Scientist: The site on this AIG2-like family protein mixes exposed aromatic rings, glycine-rich loops and charges of both signs. How does a 72-residue minibinder cover the greasy parts while satisfying the polar groups it takes away from water?

The target is: MSFVYFAYGSNMLPARLQARCSTARVISTATAQSFGMEFSKQGKDGSGKATLVRSDLPDAATPGVLFEIERSELHLLDTAESAGYGYDRLDDFPVTNNSTGETAPATTYIACAPVPELIPFDWYLALVLAGSHYHSLPQEHNDRLRSIRHVVDTDHSREGRIEALRALSQHRYDDHLSLLRGQS

The starting binder is: EEPEDDVDINNSERYQELMDRVIPLRRRLRDGEIDEDEFLEELAKIAKPGTEVYRAFYKQYEDAVNGDDGDA

Predicted structure:
Amino acid sequence: MSFVYFAYGSNMLPARLQARCSTARVISTATAQSFGMEFSKQGKDGSGKATLVRSDLPDAATPGVLFEIERSELHLLDTAESAGYGYDRLDDFPVTNNSTGETAPATTYIACAPVPELIPFDWYLALVLAGSHYHSLPQEHNDRLRSIRHVVDTDHSREGRIEALRALSQHRYDDHLSLLRGQS
Amino acid sequence: EEPEDDVDINNSERYQELMDRVIPLRRRLRDGEIDEDEFLEELAKIAKPGTEVYRAFYKQYEDAVNGDDGDA
């Protein structure tokens, strides 16, 4: 009584996802073939969040992580993703399981209305990078993530920032800016 | 149409049946076709206020409108 969820943004970090869906367990790393990753999902605060965009480039692929989550927690994931408002949920999204080489449908979330030229907050990008490190995603992906411009969020009372730093701290990243610079 | 009551939020099939009705409504709110008062009026026709499933849908709406949600 579970479903398979493909995460490619900040939900790849287990402490982040498990704070919302306590039953989440890692299955494997996975690849969304023919999709590029962008930070073009608009947050209410104007910042960019991760999404996937189909790409015709021959090597286009986005690495991520497959999680198993109890179906009783599907509504919690929909809540965290604002399903139908900011992101659309897709329940038949094909991803390749990197452990088996098999392609199978998974649940994932894709921006409803991508907005170009958005810039992520430092804490959001740090979550994505921490997740990529945790699951040993390709170094080329880490290098790309570090090359993305970010805005240092000076609003230390922002709930999203507080929650992000808490999750990073559970993975021993107490200085997320050093993580982004490669100085952890 | 009478709103659902006694829907167990942990029953994923029942949750999804109601969510399939909420998603189009949520898109109309996002696109400005209806306002928040109209959205909440229609939501109450889908799920009975005070139930666990209504609170979940209300939370989803509240986070979507007032907060920055979504991590992917």
């Amino acid at each position: 009584m579970s479903f398979v969820y493909f995460a490619y943004g900040s939900n790849m970090l287990p402490a982040r996802l498990q704070a919302r869906c306590s039953t989440a367990r890692v299955i494997s790393t996975a690849t969304a073939q023919s999709f590029g990753m962008e930070f073009s999902k608009q947050g209410k605060d104007g910042s960019g969040k991760a999404t996937l965009v189909r790409s015709d480039l021959p090597d286009a692929a986005t690495p991520g992580v497959l999680f198993e989550i109890e179906r009783s927690e599907l509504h919690l994931l929909d809540t965290a993703e604002s399903a139908g408002y900011g992101y659309d949920r897709l329940d038949d999204f094909p991803v390749t399981n990197n452990s088996t080489g098999e392609t199978a449908p998974a649940t994932t979330y894709i921006a409803c209305a991508p907005v170009p030229e958005l810039i992520p907050f430092d804490w959001y990008l740090a979550l994505v990078l921490a997740g990529s490190h945790y699951h040993s995603l390709p170094q080329e992906h880490n290098d790309r993530l570090r090359s993305i411009r970010h805005v240092v969020d000076t609003d230390h009372s922002r709930e999203g920032r507080i929650e992000a730093l808490r999750a990073l701290s559970q993975h021993r990243y107490d200085d997320h800016l050093s993580l982004l610079r490669g100085q952890s | 149409e009478e709103p659902e009551d006694d829907v167990d939020i942990n029953n994923s099939e029942r949750y999804q049946e109601l969510m399939d009705r909420v998603i189009p409504l949520r898109r109309r709110l996002r696109d400005g076709e209806i306002d928040e008062d109209e959205f909440l009026e229609e939501l109450a026709k889908i799920a009975k206020p005070g139930t666990e499933v209504y609170r979940a849908f209300y939370k989803q709406y509240e986070d979507a409108v007032n907060g920055d949600d979504g991590d992917a």

Colleague: We can follow that one binder change at a time, comparing each with the running best. The structures and the effects on binding are a prediction model's presumably reasonable guesses, and none is measured.

Scientist: Does Ile9 to Ser help or hurt?

Colleague: It hurts, in the prediction. Ile9, in the binder's opening loop, rests against the target's His75, while serine finds no lasting partner. It is probably too short to cover the ring. Ile9 stays.

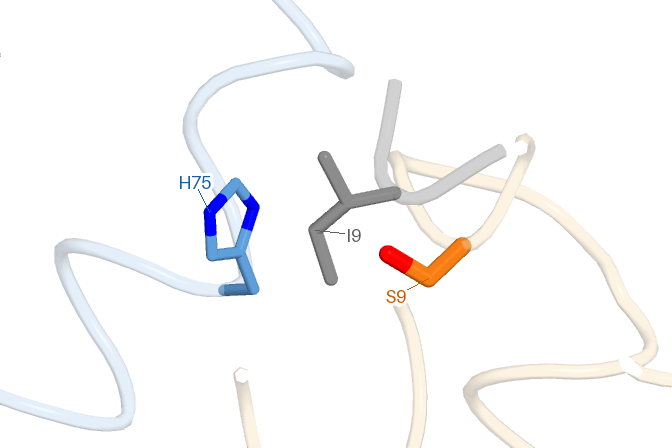
Ile9 to Ser near the target's His75, with the old side chain gray, the new one orange and target residues blue. Only one of the repeated predictions is pictured each time, with dashes for its possible hydrogen bonds; only those that persist from model to model count as bonds in the text.

Scientist: Does Arg26 to Leu make this a better binder?

Colleague: Yes, it is predicted to. Arg26, on the first helix, hydrogen-bonds to the backbone of the target's Ala83 and lies against Gly84 and Tyr85. Leucine keeps only Gly84, but the binder's Gln16 gains contacts with the target's Leu74 and His75. A compact nonpolar group may seat the helix better against this loop. Leu26 enters the running best.

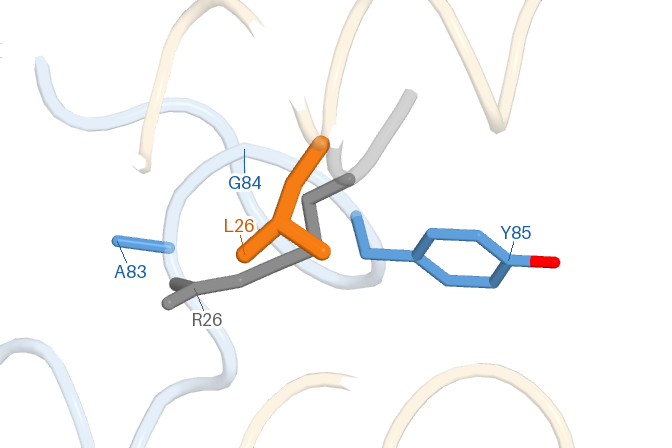
Arg26 to Leu beside the target's Ala83, Gly84 and Tyr85.

Scientist: Explain what Gln16 to Leu does to binding.

Colleague: It impairs predicted binding. Gln16, earlier on that helix, touches the target's Leu74 and His75 and hydrogen-bonds to Asp78 and the His75 backbone. Leucine retains only the Leu74 contact. Having no amide, it cannot serve those polar partners, which likely explains the loss. Gln16 stays.

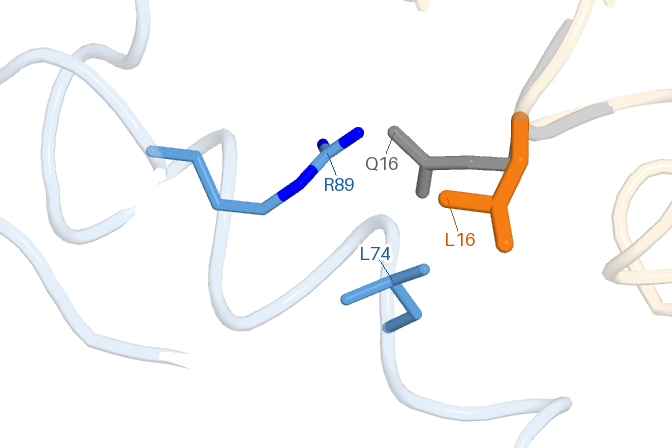
Gln16 to Leu, with the old binder overlaid on the new pose and the target's Leu74 and Arg89.

Scientist: Before I put Arg30 to Thr on the order sheet, does it hurt binding?

Colleague: Yes, predicted binding suffers badly. From the first helix, Arg30 lies against the target's Tyr85 and Cys112, hydrogen-bonds to the Gly84 backbone and forms a salt bridge with Asp88. Threonine, short and uncharged, keeps just Tyr85, and the binder's Gln16 loses contacts too. Arg30 remains.

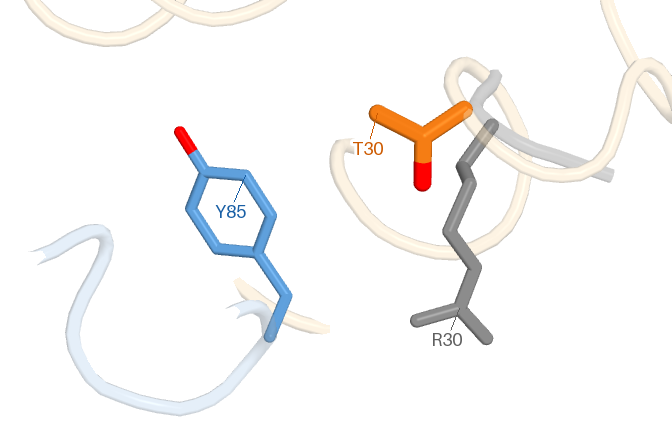
Arg30 to Thr near the target's Tyr85, with the old binder overlaid on the new pose.

Scientist: Is Tyr15 to Phe harmful or helpful?

Colleague: Neither, according to the model. Either ring, at this spot on the first helix, sits against the target's His75, so the hydroxyl seems dispensable. The running best keeps Tyr15.

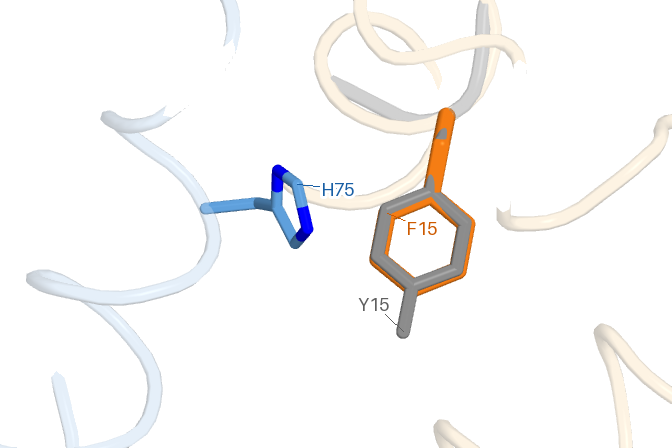
Tyr15 to Phe beside the target's His75.

Scientist: Does Leu26 to Ile help or hurt?

Colleague: It is expected to hurt. Isoleucine keeps the target's Gly84 and adds Tyr85, but the binder's Leu29 loses Tyr85, and its Arg27 loses a backbone hydrogen bond to Gly84. Branching next to the backbone may disturb how the helix meets the loop. Leu26 stays.

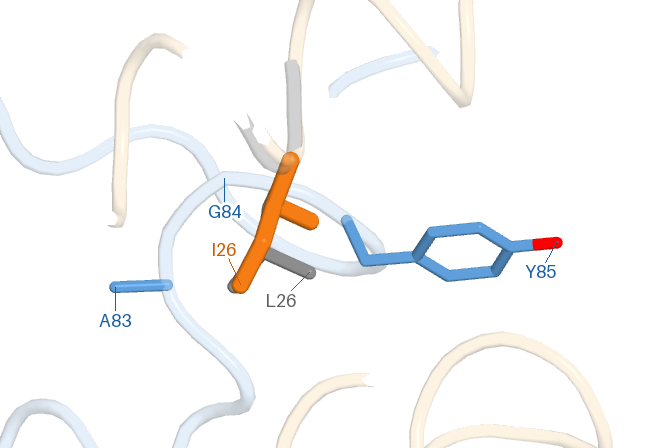
Leu26 to Ile beside the target's Ala83, Gly84 and Tyr85.

Scientist: Does Asn11 to Gly in the binder make it a better one?

Colleague: Yes, as modelled. Asn11, in the opening loop, has no stable contact, and glycine only grazes the target's Ser72 and His75. The contacts don't explain the gain, though glycine may let the loop bend more comfortably. Gly11 is carried forward.

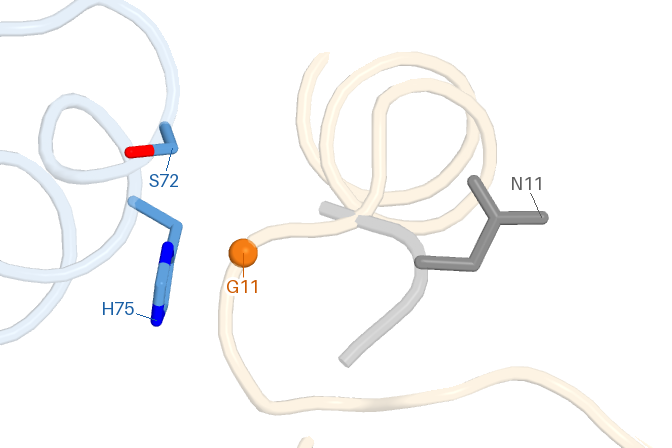
Asn11 to Gly near the target's Ser72 and His75, with the old binder overlaid on the new pose.

Scientist: Explain what Asp35 to Thr does.

Colleague: It leaves predicted binding about unchanged. Neither residue engages the target from this loop, so removing the charge apparently matters little. Asp35 stays.

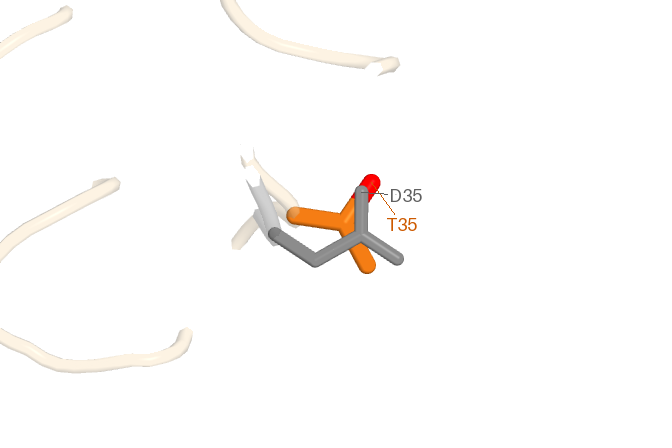
Asp35 to Thr, with no target residue close enough to draw.

Scientist: Before I order Leu26 to Lys, does it hurt binding?

Colleague: Yes, computed binding suffers. Leucine touches the target's Gly84, while lysine also reaches Tyr85 and hydrogen-bonds to the Ala83 backbone, as arginine does. Meanwhile the binder's Gln16 loses its hydrogen bonds to the target's His75 and Asp78. A long, charged side chain here seems to gain locally at a cost farther along the helix. Leu26 is retained.

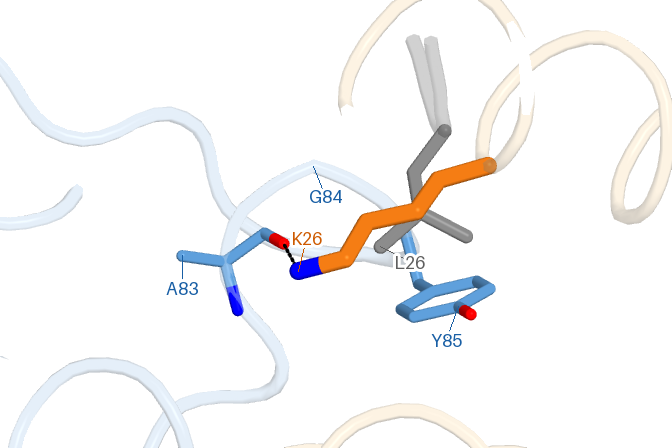
Leu26 to Lys beside the target's Ala83, Gly84 and Tyr85.

Scientist: Is Arg30 to Asn harmful or helpful?

Colleague: Very harmful, the model suggests. Like threonine, asparagine holds on to the target's Tyr85 but gives up Gly84, Cys112 and the Asp88 salt bridge. Polarity alone seems insufficient without arginine's reach and charge. Arg30 stays.

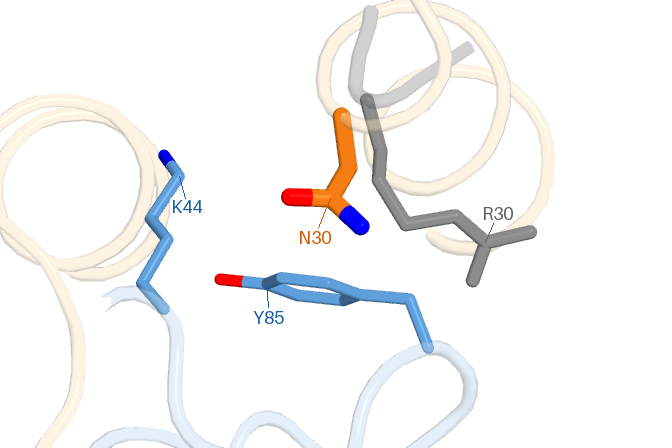
Arg30 to Asn near the target's Lys44 and Tyr85, with the old binder overlaid on the new pose.

Scientist: Does Pro24 to Glu help or hurt?

Colleague: It is predicted to help. Neither residue has a persistent target contact, but the binder's Leu26 now reaches the target's Tyr85. Proline lacks the backbone NH that a helix uses for hydrogen bonding, so glutamate may let the first helix settle into a better shape. Glu24 joins the running best.

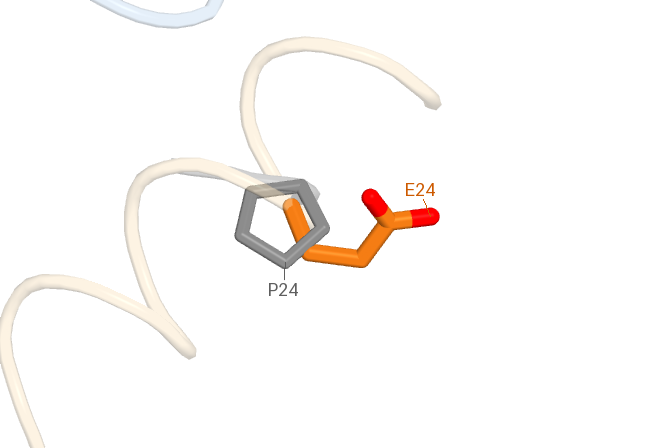
Pro24 to Glu, with no target residue near enough to show.

Scientist: Does Ile23 to Met make this a better binder?

Colleague: No, a far worse one by prediction. Ile23, on the first helix, fits against the target's Asp78 and Ala83. Methionine trades Asp78 for Gly84, and the binder's Gln16 loses its hydrogen bonds to the target's His75 and Asp78. The longer side chain may push the helix out of place. Ile23 stays.

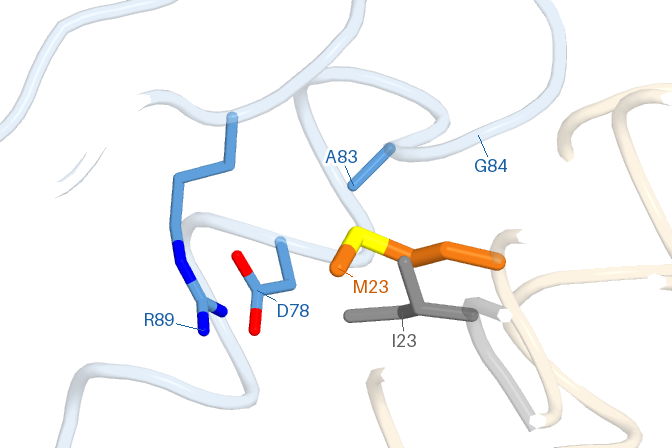
Ile23 to Met among the target's Asp78, Ala83, Gly84 and Arg89.

Scientist: Explain what Ile9 to Gln does.

Colleague: It makes no real difference to modelled binding. In the running best, Ile9 only brushes the target's His75, and glutamine instead makes a hydrogen bond to it involving the backbone. Unlike serine in the earlier design, it keeps a link to that residue, which may be enough. Ile9 is kept.

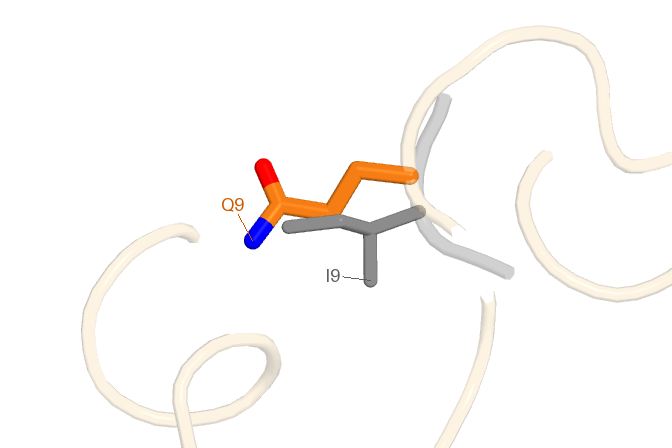
Ile9 to Gln, with no target residue within drawing range.

Scientist: Before Ala64 to Lys goes on the order sheet, does it hurt?

Colleague: Yes, binding is expected to suffer. Ala64, on the third helix, sits against the target's Tyr85. Lysine keeps that and adds the target's Ser82, which the binder's Asp68 then loses. A long, charged side chain may crowd a space that suits a methyl group. Ala64 stays.

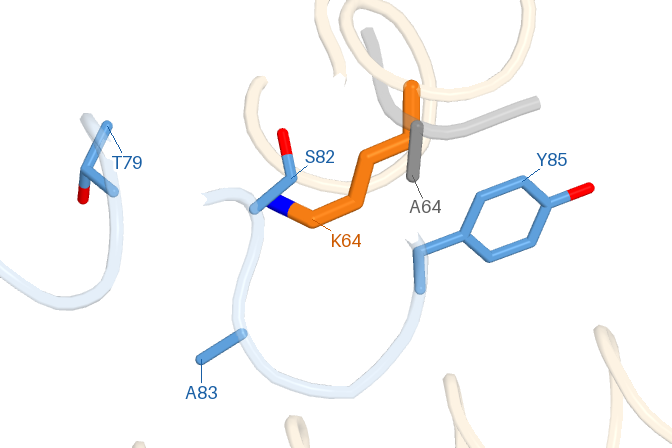
Ala64 to Lys near the target's Thr79, Ser82, Ala83 and Tyr85.

Scientist: Is Ile23 to Tyr harmful or helpful?

Colleague: Severely harmful, going by the prediction. Tyrosine leaves the target's Asp78 and Ala83 for Gly84 and Asp88, hydrogen-bonding to the latter. The binder's Tyr15 and Gln16 lose contacts around the target's His75. As with methionine, a larger side chain seems to displace the helix, and the new bond doesn't compensate. Ile23 remains.

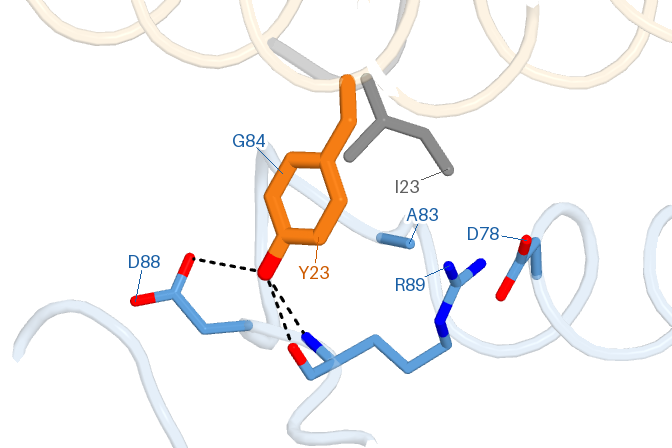
Ile23 to Tyr among the target's Asp78, Ala83, Gly84, Asp88 and Arg89.

Scientist: Does Asp68 to Tyr help or hurt?

Colleague: Neither, as computed. Asp68, in the binder's tail, forms a salt bridge with the target's Lys41, bonds backbone to backbone with Lys44 and touches Ser82 and Gly86. Tyrosine instead hydrogen-bonds to the target's Arg20 and the Ala80 backbone. The binder's Asp69 takes over Lys41 and Gly86, which may offset the loss. Asp68 stays.

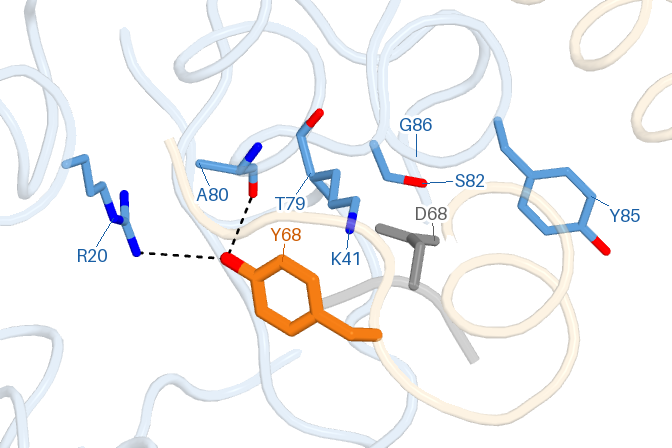
Asp68 to Tyr, with target residues including Arg20, Lys41, Ala80, Ser82 and Gly86.

Scientist: Does Ile23 to Val make this a better binder?

Colleague: No, it's predicted to be much the same. Valine loses the target's Asp78 but keeps Ala83, and the other contacts hold. This position seems to tolerate a smaller branched residue far better than a longer or bulkier one. The running best keeps Ile23.

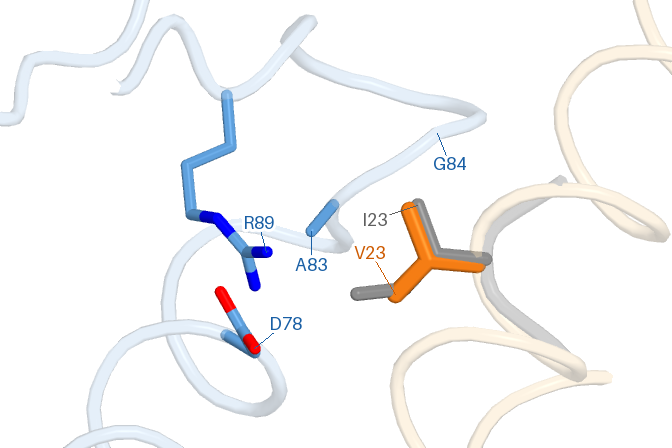
Ile23 to Val among the target's Asp78, Ala83, Gly84 and Arg89.

Scientist: Explain what Gln60 to Leu does.

Colleague: It leaves expected binding about where it is. Gln60, on the third helix, only skims the target's Asp78, Thr79 and Ala83. Leucine settles against Thr79, apparently too peripheral a contact to matter. Gln60 stays.

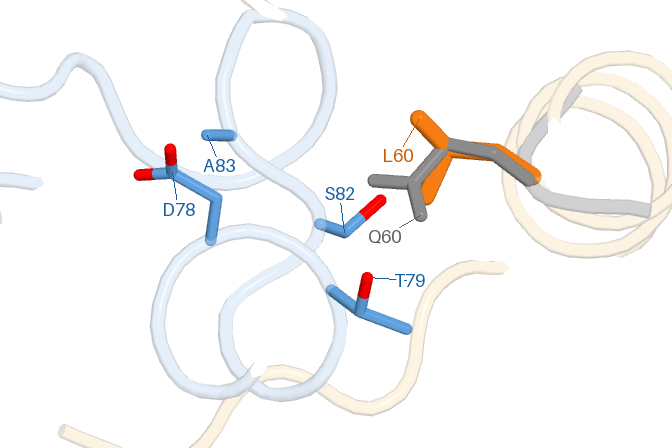
Gln60 to Leu near the target's Asp78, Thr79, Ser82 and Ala83.

Scientist: Which design comes out best overall?

Colleague: The one carrying Arg26 to Leu, Asn11 to Gly and Pro24 to Glu. It is predicted to bind far better than the start, and the model is confident of its interface.

Its sequence is: EEPEDDVDINGSERYQELMDRVIELLRRLRDGEIDEDEFLEELAKIAKPGTEVYRAFYKQYEDAVNGDDGDA

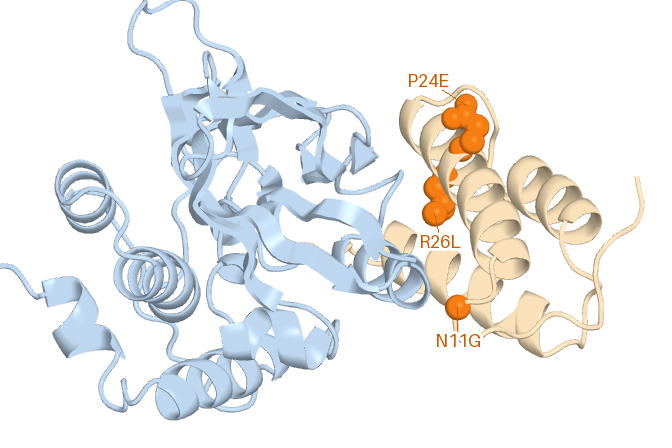
The final complex, with the target pale blue, the binder pale orange and the side chains that differ from the start as orange spheres.

Scientist: So what does this target want from a binder?

Colleague: The predictions favor a first helix held at both ends. At one end, the binder's Gln16 offers an amide to the target's Asp78 and His75 backbone, while a ring at binder position 15, tyrosine or phenylalanine, lies against His75. At the other, the binder's long, positive Arg30 reaches the target's Gly84, Cys112 and Asp88. Between them, the favored binder residues are isoleucine or valine at 23 and leucine at 26, with glutamate over proline at 24. Glycine is preferred to asparagine at 11, in the opening loop.

The binder's Leu29, Ala64 and Val65 help surround the target's Tyr85. In the tail, the binder's Asp71 pairs with the target's Arg16 and Arg20, and its Ala72 lies against Tyr8 and Tyr87, though no step tests those two binder positions.

In the binder, the predictions argue most strongly against short replacements at 30 and longer or bulkier ones at 23. They also disfavor leucine at 16, serine at 9, lysine at 64, and isoleucine or a long positive residue at 26. A new local contact seems to be worth little if it unseats the rest of the helix.